Client: The target is an HTH arsR-type domain-containing protein, with this sequence: MDKECKERLEVITSKFKKCGEAISAIGDETRQLILLTLLESDFNGVRVGEISKKTHLSRPAVSHHLQILKRVGIINVRREGTKNYYYLDSNESQWKDIKDLINLIFVGIQHISEDDKRKEE

The starting binder is: SWLARQVNEVSTRALAAFEALEESEDIGEDPRAFYSLLGNLGLFSILMTAYLEEVAREEREEANQ

Folding the sequences together gives this model.
């Protein structure tokens, strides 16, 4: 592997580690079900009880998964009195960071893949 | 490498989903782009982890000679 490819791989590795917890959190099937439920529900926020009903998951399970998603910045919570409303955080910092990471990796991996093709000839 | 090609294909689909979501005015009415994004991000995590582990293994083998 030449120096240029190795340097690109090191950048990719660093960026992947930076976003890796969030991407891993999104990769879980149960958490994806919760995320899809939030997408299809009130954009201003959804309570644990409603998520529980729609996903057929227990309230403690839903709460556990919401805490994981909140910790990594994929969702957030808004409080009105004693009520908590969970919503998809469209804050550009978290989703944009994931998009930027994938774009950087796409460019870097594409370059490495093209070098491999040339070596085959 | 096969893993590099798989990561590239998944990255292409994830980027297309991101662009579709940015163009959509009402993502709640047609969630297909978001479903695609979630599926490809999940697969990306698995494939990228495997790819980086393979690279790290190759580096250790080279160091050991």
């Amino acid at each position: 592997m030449d120096k240029e490819c190795k340097e690109r791989l090191e950048v990719i590795t660093s960026k992947f580690k930076k976003c890796g917890e969030a991407i891993s959190a999104i990769g879980d099937e149960t958490r994806q079900l919760i995320l899809l439920t939030l997408l299809e529900s009130d954009f201003n926020g959804v309570r644990v009880g409603e998520i529980s009903k729609k996903t057929h998951l227990s309230r403690p399970a839903v709460s556990h998964h919401l805490q994981i998603l909140k910790r990594v910045g994929i969702i957030n919570v808004r409080r009105e009195g004693t009520k908590n409303y969970y919503y998809l955080d469209s804050n550009e910092s978290q989703w944009k960071d994931i998009k930027d990471l994938i774009n950087l990796i796409f460019v870097g991996i594409q370059h490495i893949s093209e070098d491999d093709k040339r070596k085959e000839e | 490498s096969w893993l590099a090609r798989q990561v590239n294909e998944v990255s292409t689909r994830a980027l297309a989903a991101f662009e579709a979501l940015e163009e959509s005015e009402d993502i709640g009415e047609d969630p297909r782009a978001f479903y695609s994004l979630l599926g490809n991000l999940g697969l990306f995590s698995i494939l990228m982890t495997a790819y980086l582990e393979e690279v790290a293994r190759e580096e250790r083998e080279e160091a050991n000679q």

Consultant: Every structure and outcome here is a computed prediction, not an experimental measurement.

Client: Does L15H favour or disfavour binding?

Consultant: It is predicted to favour binding strongly, and becomes the running best. On the binder's first helix, Leu15 lies against the target's Ile102, Asn103 and Phe106. His15 gives up Ile102, keeps Phe106 and hydrogen-bonds to Asn103. A polar ring plausibly suits this spot between an amide and an aromatic side chain, though nearby contacts also shift.

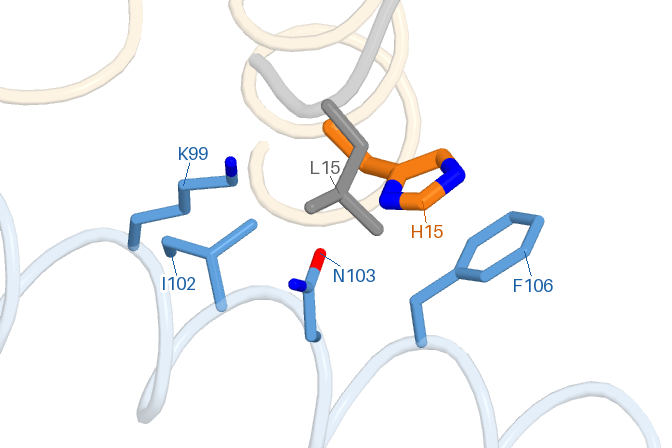
L15H, with the old side chain gray, the new one orange, and target residues Lys99, Ile102, Asn103 and Phe106 blue. Throughout, dashed lines are the polar contacts of just the one model drawn; the discussion ignores those that don't recur across predictions.

Client: In what direction, if any, would H15F move binding?

Consultant: Sharply downward, by prediction. The binder's Phe15 touches the target's Asn103 but cannot hydrogen-bond through its side chain, and it loses the target's Phe106. A ring alone seems insufficient, so His15 stays.

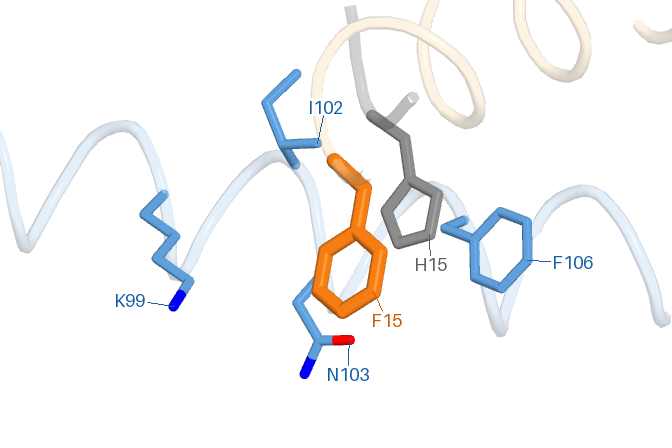
H15F beside target residues Ile102, Asn103 and Phe106.

Client: Suppose M48K is introduced. Is binding predicted to drop?

Consultant: Yes, steeply. Met48, on the binder's second helix, rests against the target's Phe16. With lysine, the binder cannot be placed reliably, so its contacts are unknown. The likely cost is putting a charge on a nonpolar surface.

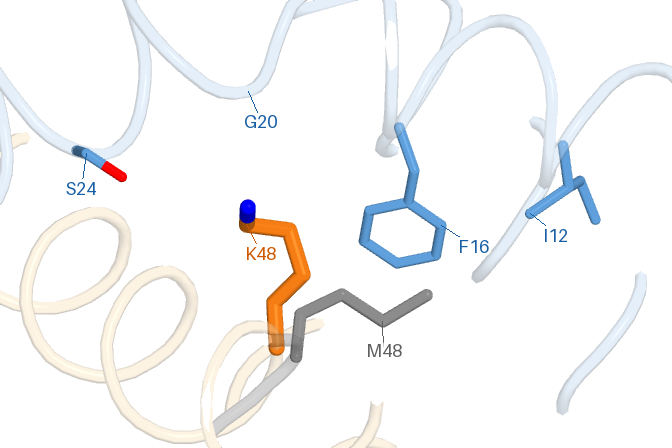
M48K with target residues Ile12, Phe16, Gly20 and Ser24.

Client: Is binding gained or reduced with L52H?

Consultant: Greatly reduced, in the prediction. The binder's Leu52 sits one turn beyond Met48 and also meets the target's Phe16. The variant has no dependable bound arrangement; histidine is probably too polar, or the wrong shape, for this patch.

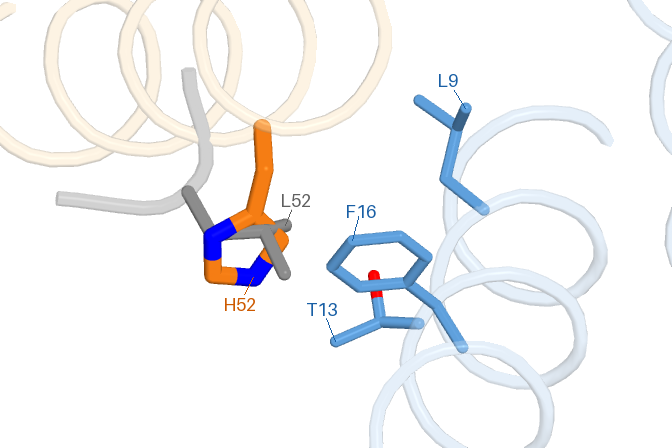
L52H with target residues Leu9, Thr13 and Phe16.

Client: Does F18L work for or against binding?

Consultant: Heavily against, as modelled. Phe18, on the binder's first helix, fits against the target's Ile98, Lys99 and Ile102. With leucine, the binder's placement is uncertain. Leucine is still hydrophobic, which suggests that the ring's size and shape matter.

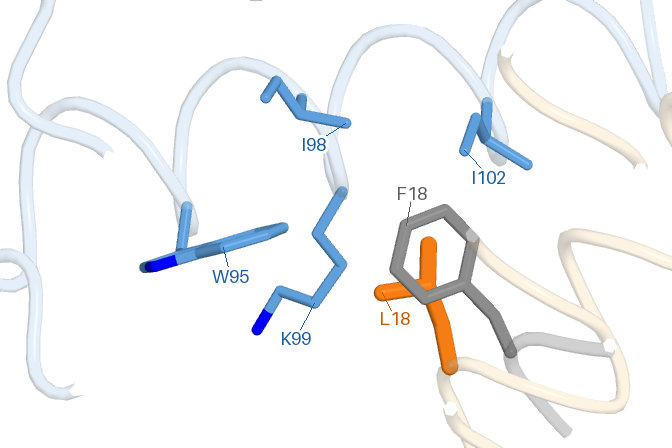
F18L among target residues Trp95, Ile98, Lys99 and Ile102.

Client: Which way, if any, does F18S move it?

Consultant: Predicted binding falls far, again without a trustworthy complex. Small, polar serine presumably cannot cover the stretch of target helix that phenylalanine does.

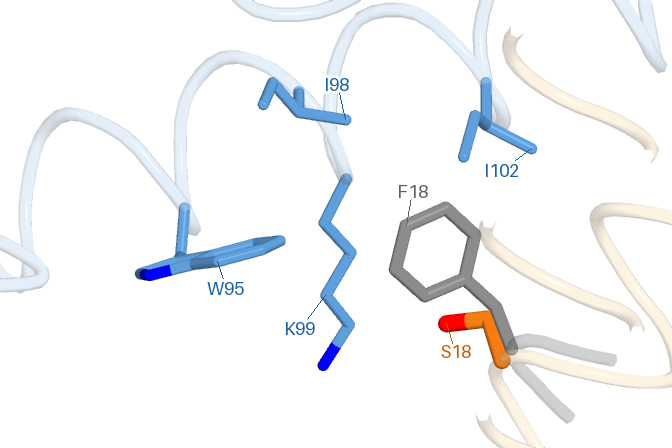
F18S among target residues Trp95, Ile98, Lys99 and Ile102.

Client: With F34W, is binding expected to drop?

Consultant: Yes, it is expected to drop. Phe34, on the binder's second helix, contacts the target's Leu35, Leu36, Leu39, Leu88 and Trp95. Tryptophan loses Leu35 and Leu36 from that cluster, so the larger ring seems to fit less well, despite some contacts gained by the binder's first helix.

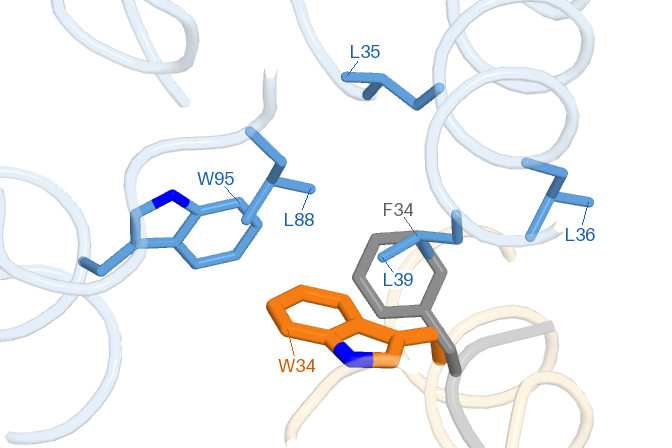
F34W with target residues Leu35, Leu36, Leu39, Leu88 and Trp95.

Client: Is binding gained or reduced with G28M and F34I together?

Consultant: Much reduced, by prediction. On the binder's second helix, Met28 reaches the target's Leu39 and Glu40, where glycine made little contact. Ile34, however, retains only Leu39 of the target's hydrophobic cluster. That loss is a plausible cause, but neither change is tested alone.

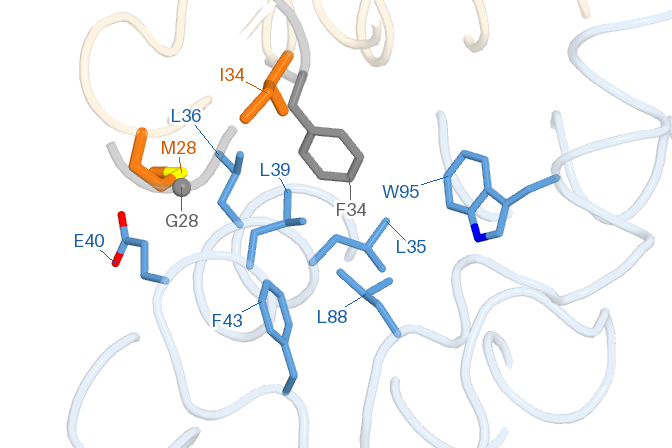
G28M and F34I with target residues including Leu36, Leu39, Glu40 and Trp95.

Client: Would H15Q favour or disfavour binding?

Consultant: It is predicted to disfavour it. The binder's Gln15 still touches the target's Asn103 and Phe106 but lacks histidine's hydrogen bond. It costs less than phenylalanine does, suggesting that polarity helps and geometry matters too. The running best still carries only L15H.

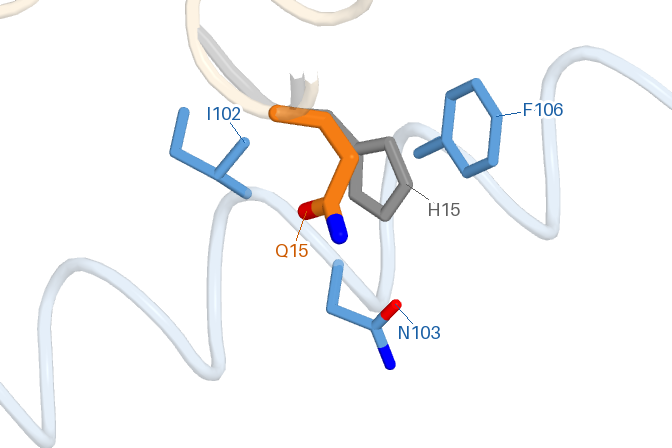
H15Q beside target residues Ile102, Asn103 and Phe106.

Client: In what direction, if any, does P31Y take binding?

Consultant: Upward, in the prediction, making this the running best. Pro31, early in the binder's second helix, only grazes the target's Leu39 and Glu40. Tyrosine lies against both and reaches the target's Leu36. The added coverage probably helps, and replacing proline may also steady the helix.

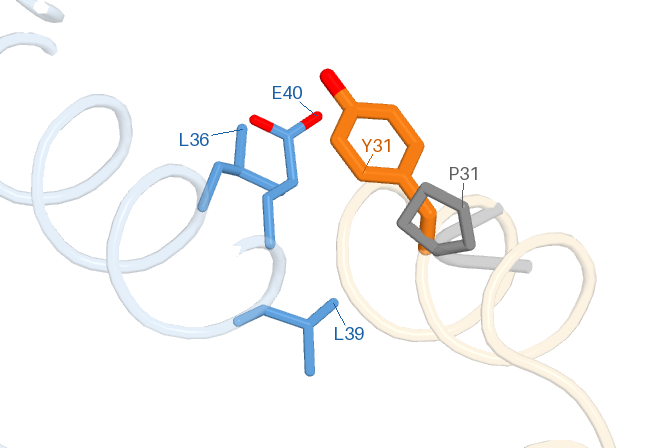
P31Y with target residues Leu36, Leu39 and Glu40.

Client: Assume Y35D is added. Does predicted binding drop?

Consultant: No, it is predicted to stay about level, and the change is not kept. Either side chain at this position on the binder's second helix touches the target's Leu36, so the ring appears dispensable.

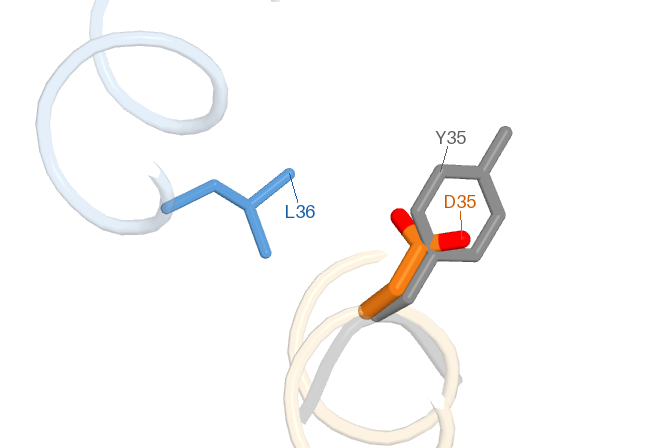
Y35D beside target residue Leu36.

Client: Does G42A bring a gain or a reduction?

Consultant: A reduction in computed binding. Gly42, on the binder's second helix, just brushes the target's Gly27. Alanine makes fuller contact there, while the binder's His15 loses the target's Asn103. Perhaps the helices approach so closely that even a methyl group shifts the binder.

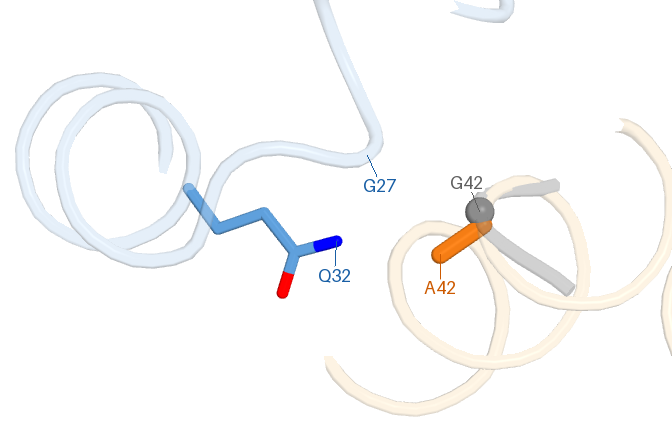
G42A with target residues Gly27 and Gln32.

Client: Is F18Y favourable or unfavourable for binding?

Consultant: Very unfavourable, as predicted. In the running best, Phe18 contacts the target's Trp95, Ile98, Lys99 and Ile102; with tyrosine, no reliable complex emerges. The only addition is a hydroxyl, which may lack room or a hydrogen-bond partner there.

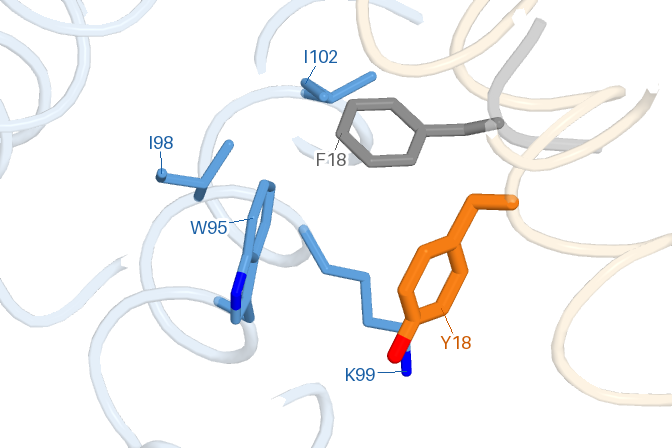
F18Y among target residues Trp95, Ile98, Lys99 and Ile102.

Client: Where, if anywhere, does A14M move binding?

Consultant: Downward, in the model. On the binder's first helix, both Ala14 and Met14 touch the target's Ile102. With methionine, though, the binder's Leu41 trades that same residue for the target's Ile23, and its Phe18 loses the target's Trp95. The extra bulk seems to disturb its neighbours.

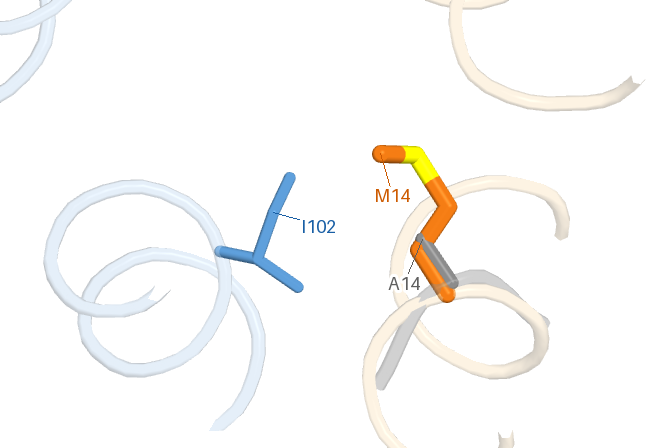
A14M beside target residue Ile102.

Client: If L52A is introduced, is binding predicted to fall?

Consultant: Yes, a long way. Leucine's contact with the target's Phe16 gives way to an uncertain binder placement. Alanine is nonpolar but short, so together with L52H this suggests the position needs both reach and hydrophobicity.

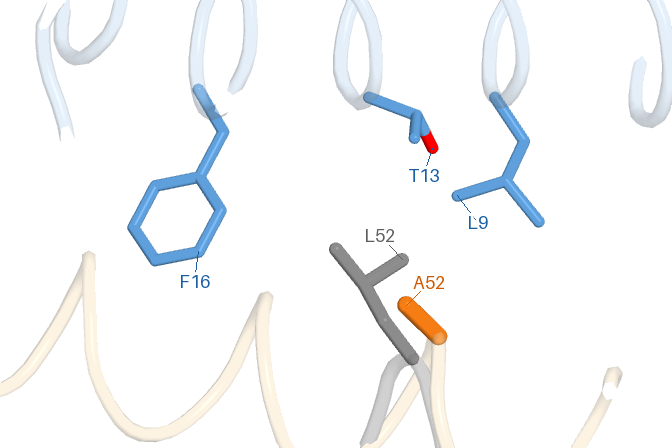
L52A laid onto the earlier design's pose, with target residues Leu9, Thr13 and Phe16.

Client: Is binding gained or reduced with S11V and D30A?

Consultant: Gained, by prediction, and both changes join the running best. On the binder's first helix, Ser11 touches only the target's Ile105, whereas valine also meets Ile102, Phe106 and Ile109. Position 30, on the second helix, hardly reaches the target's Leu39 either way. Valine suits its nonpolar surroundings, but the changes come together, so neither can take the credit alone.

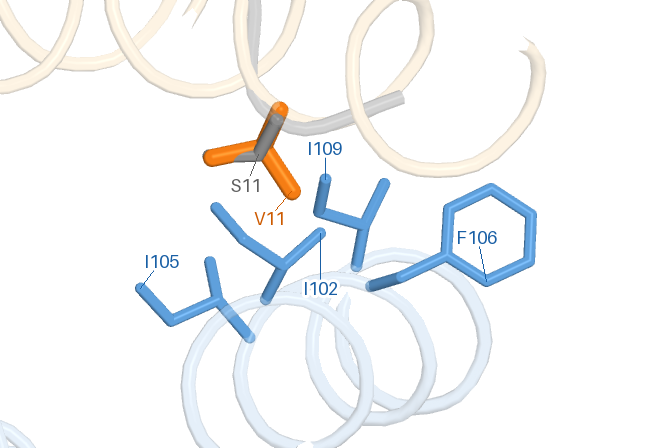
S11V with target residues Ile102, Ile105, Phe106 and Ile109.

Client: Which design is best overall?

Consultant: The one carrying S11V, L15H, D30A and P31Y. Its interface is confidently modelled, and it is predicted to bind far better than the start. Its sequence is: SWLARQVNEVVTRAHAAFEALEESEDIGEAYRAFYSLLGNLGLFSILMTAYLEEVAREEREEANQ

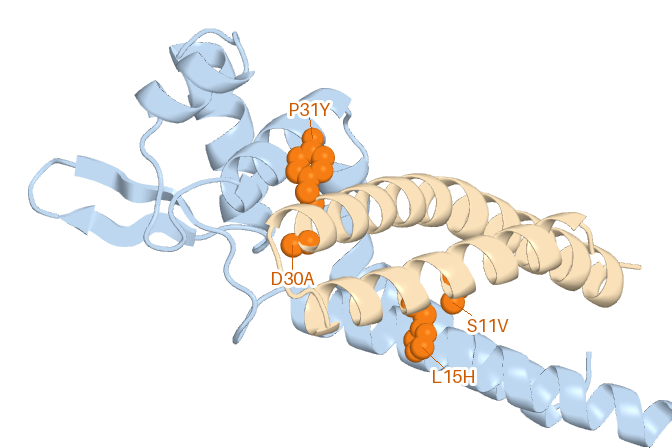
The whole final complex, with the target pale blue, the binder pale orange and side chains that differ from the start as orange spheres.

Client: What does this target want from a binder?

Consultant: The predictions favour two helices presenting a closely fitted, mostly hydrophobic face. On the binder's first helix, they favour Phe18 against the target's Ile98, Lys99 and Ile102, and the polar His15 beside the target's Phe106. That histidine's hydrogen bond comes and goes and is absent from the final model, so it may not be the whole explanation. The binder's Val11 fits a nonpolar patch, though its benefit is seen only alongside D30A.

On the binder's second helix, they favour Phe34 in the target's leucine-rich cluster, Tyr31 at that cluster's edge, and sizeable nonpolar side chains, Met48 and Leu52, against the target's Phe16. Binder position 35 tolerates aspartate.

In the binder, the predictions argue against charge at 48, a polar or short side chain at 52, extra bulk at 14 or 42, and replacing Phe18 or Phe34, even with a similar aromatic residue.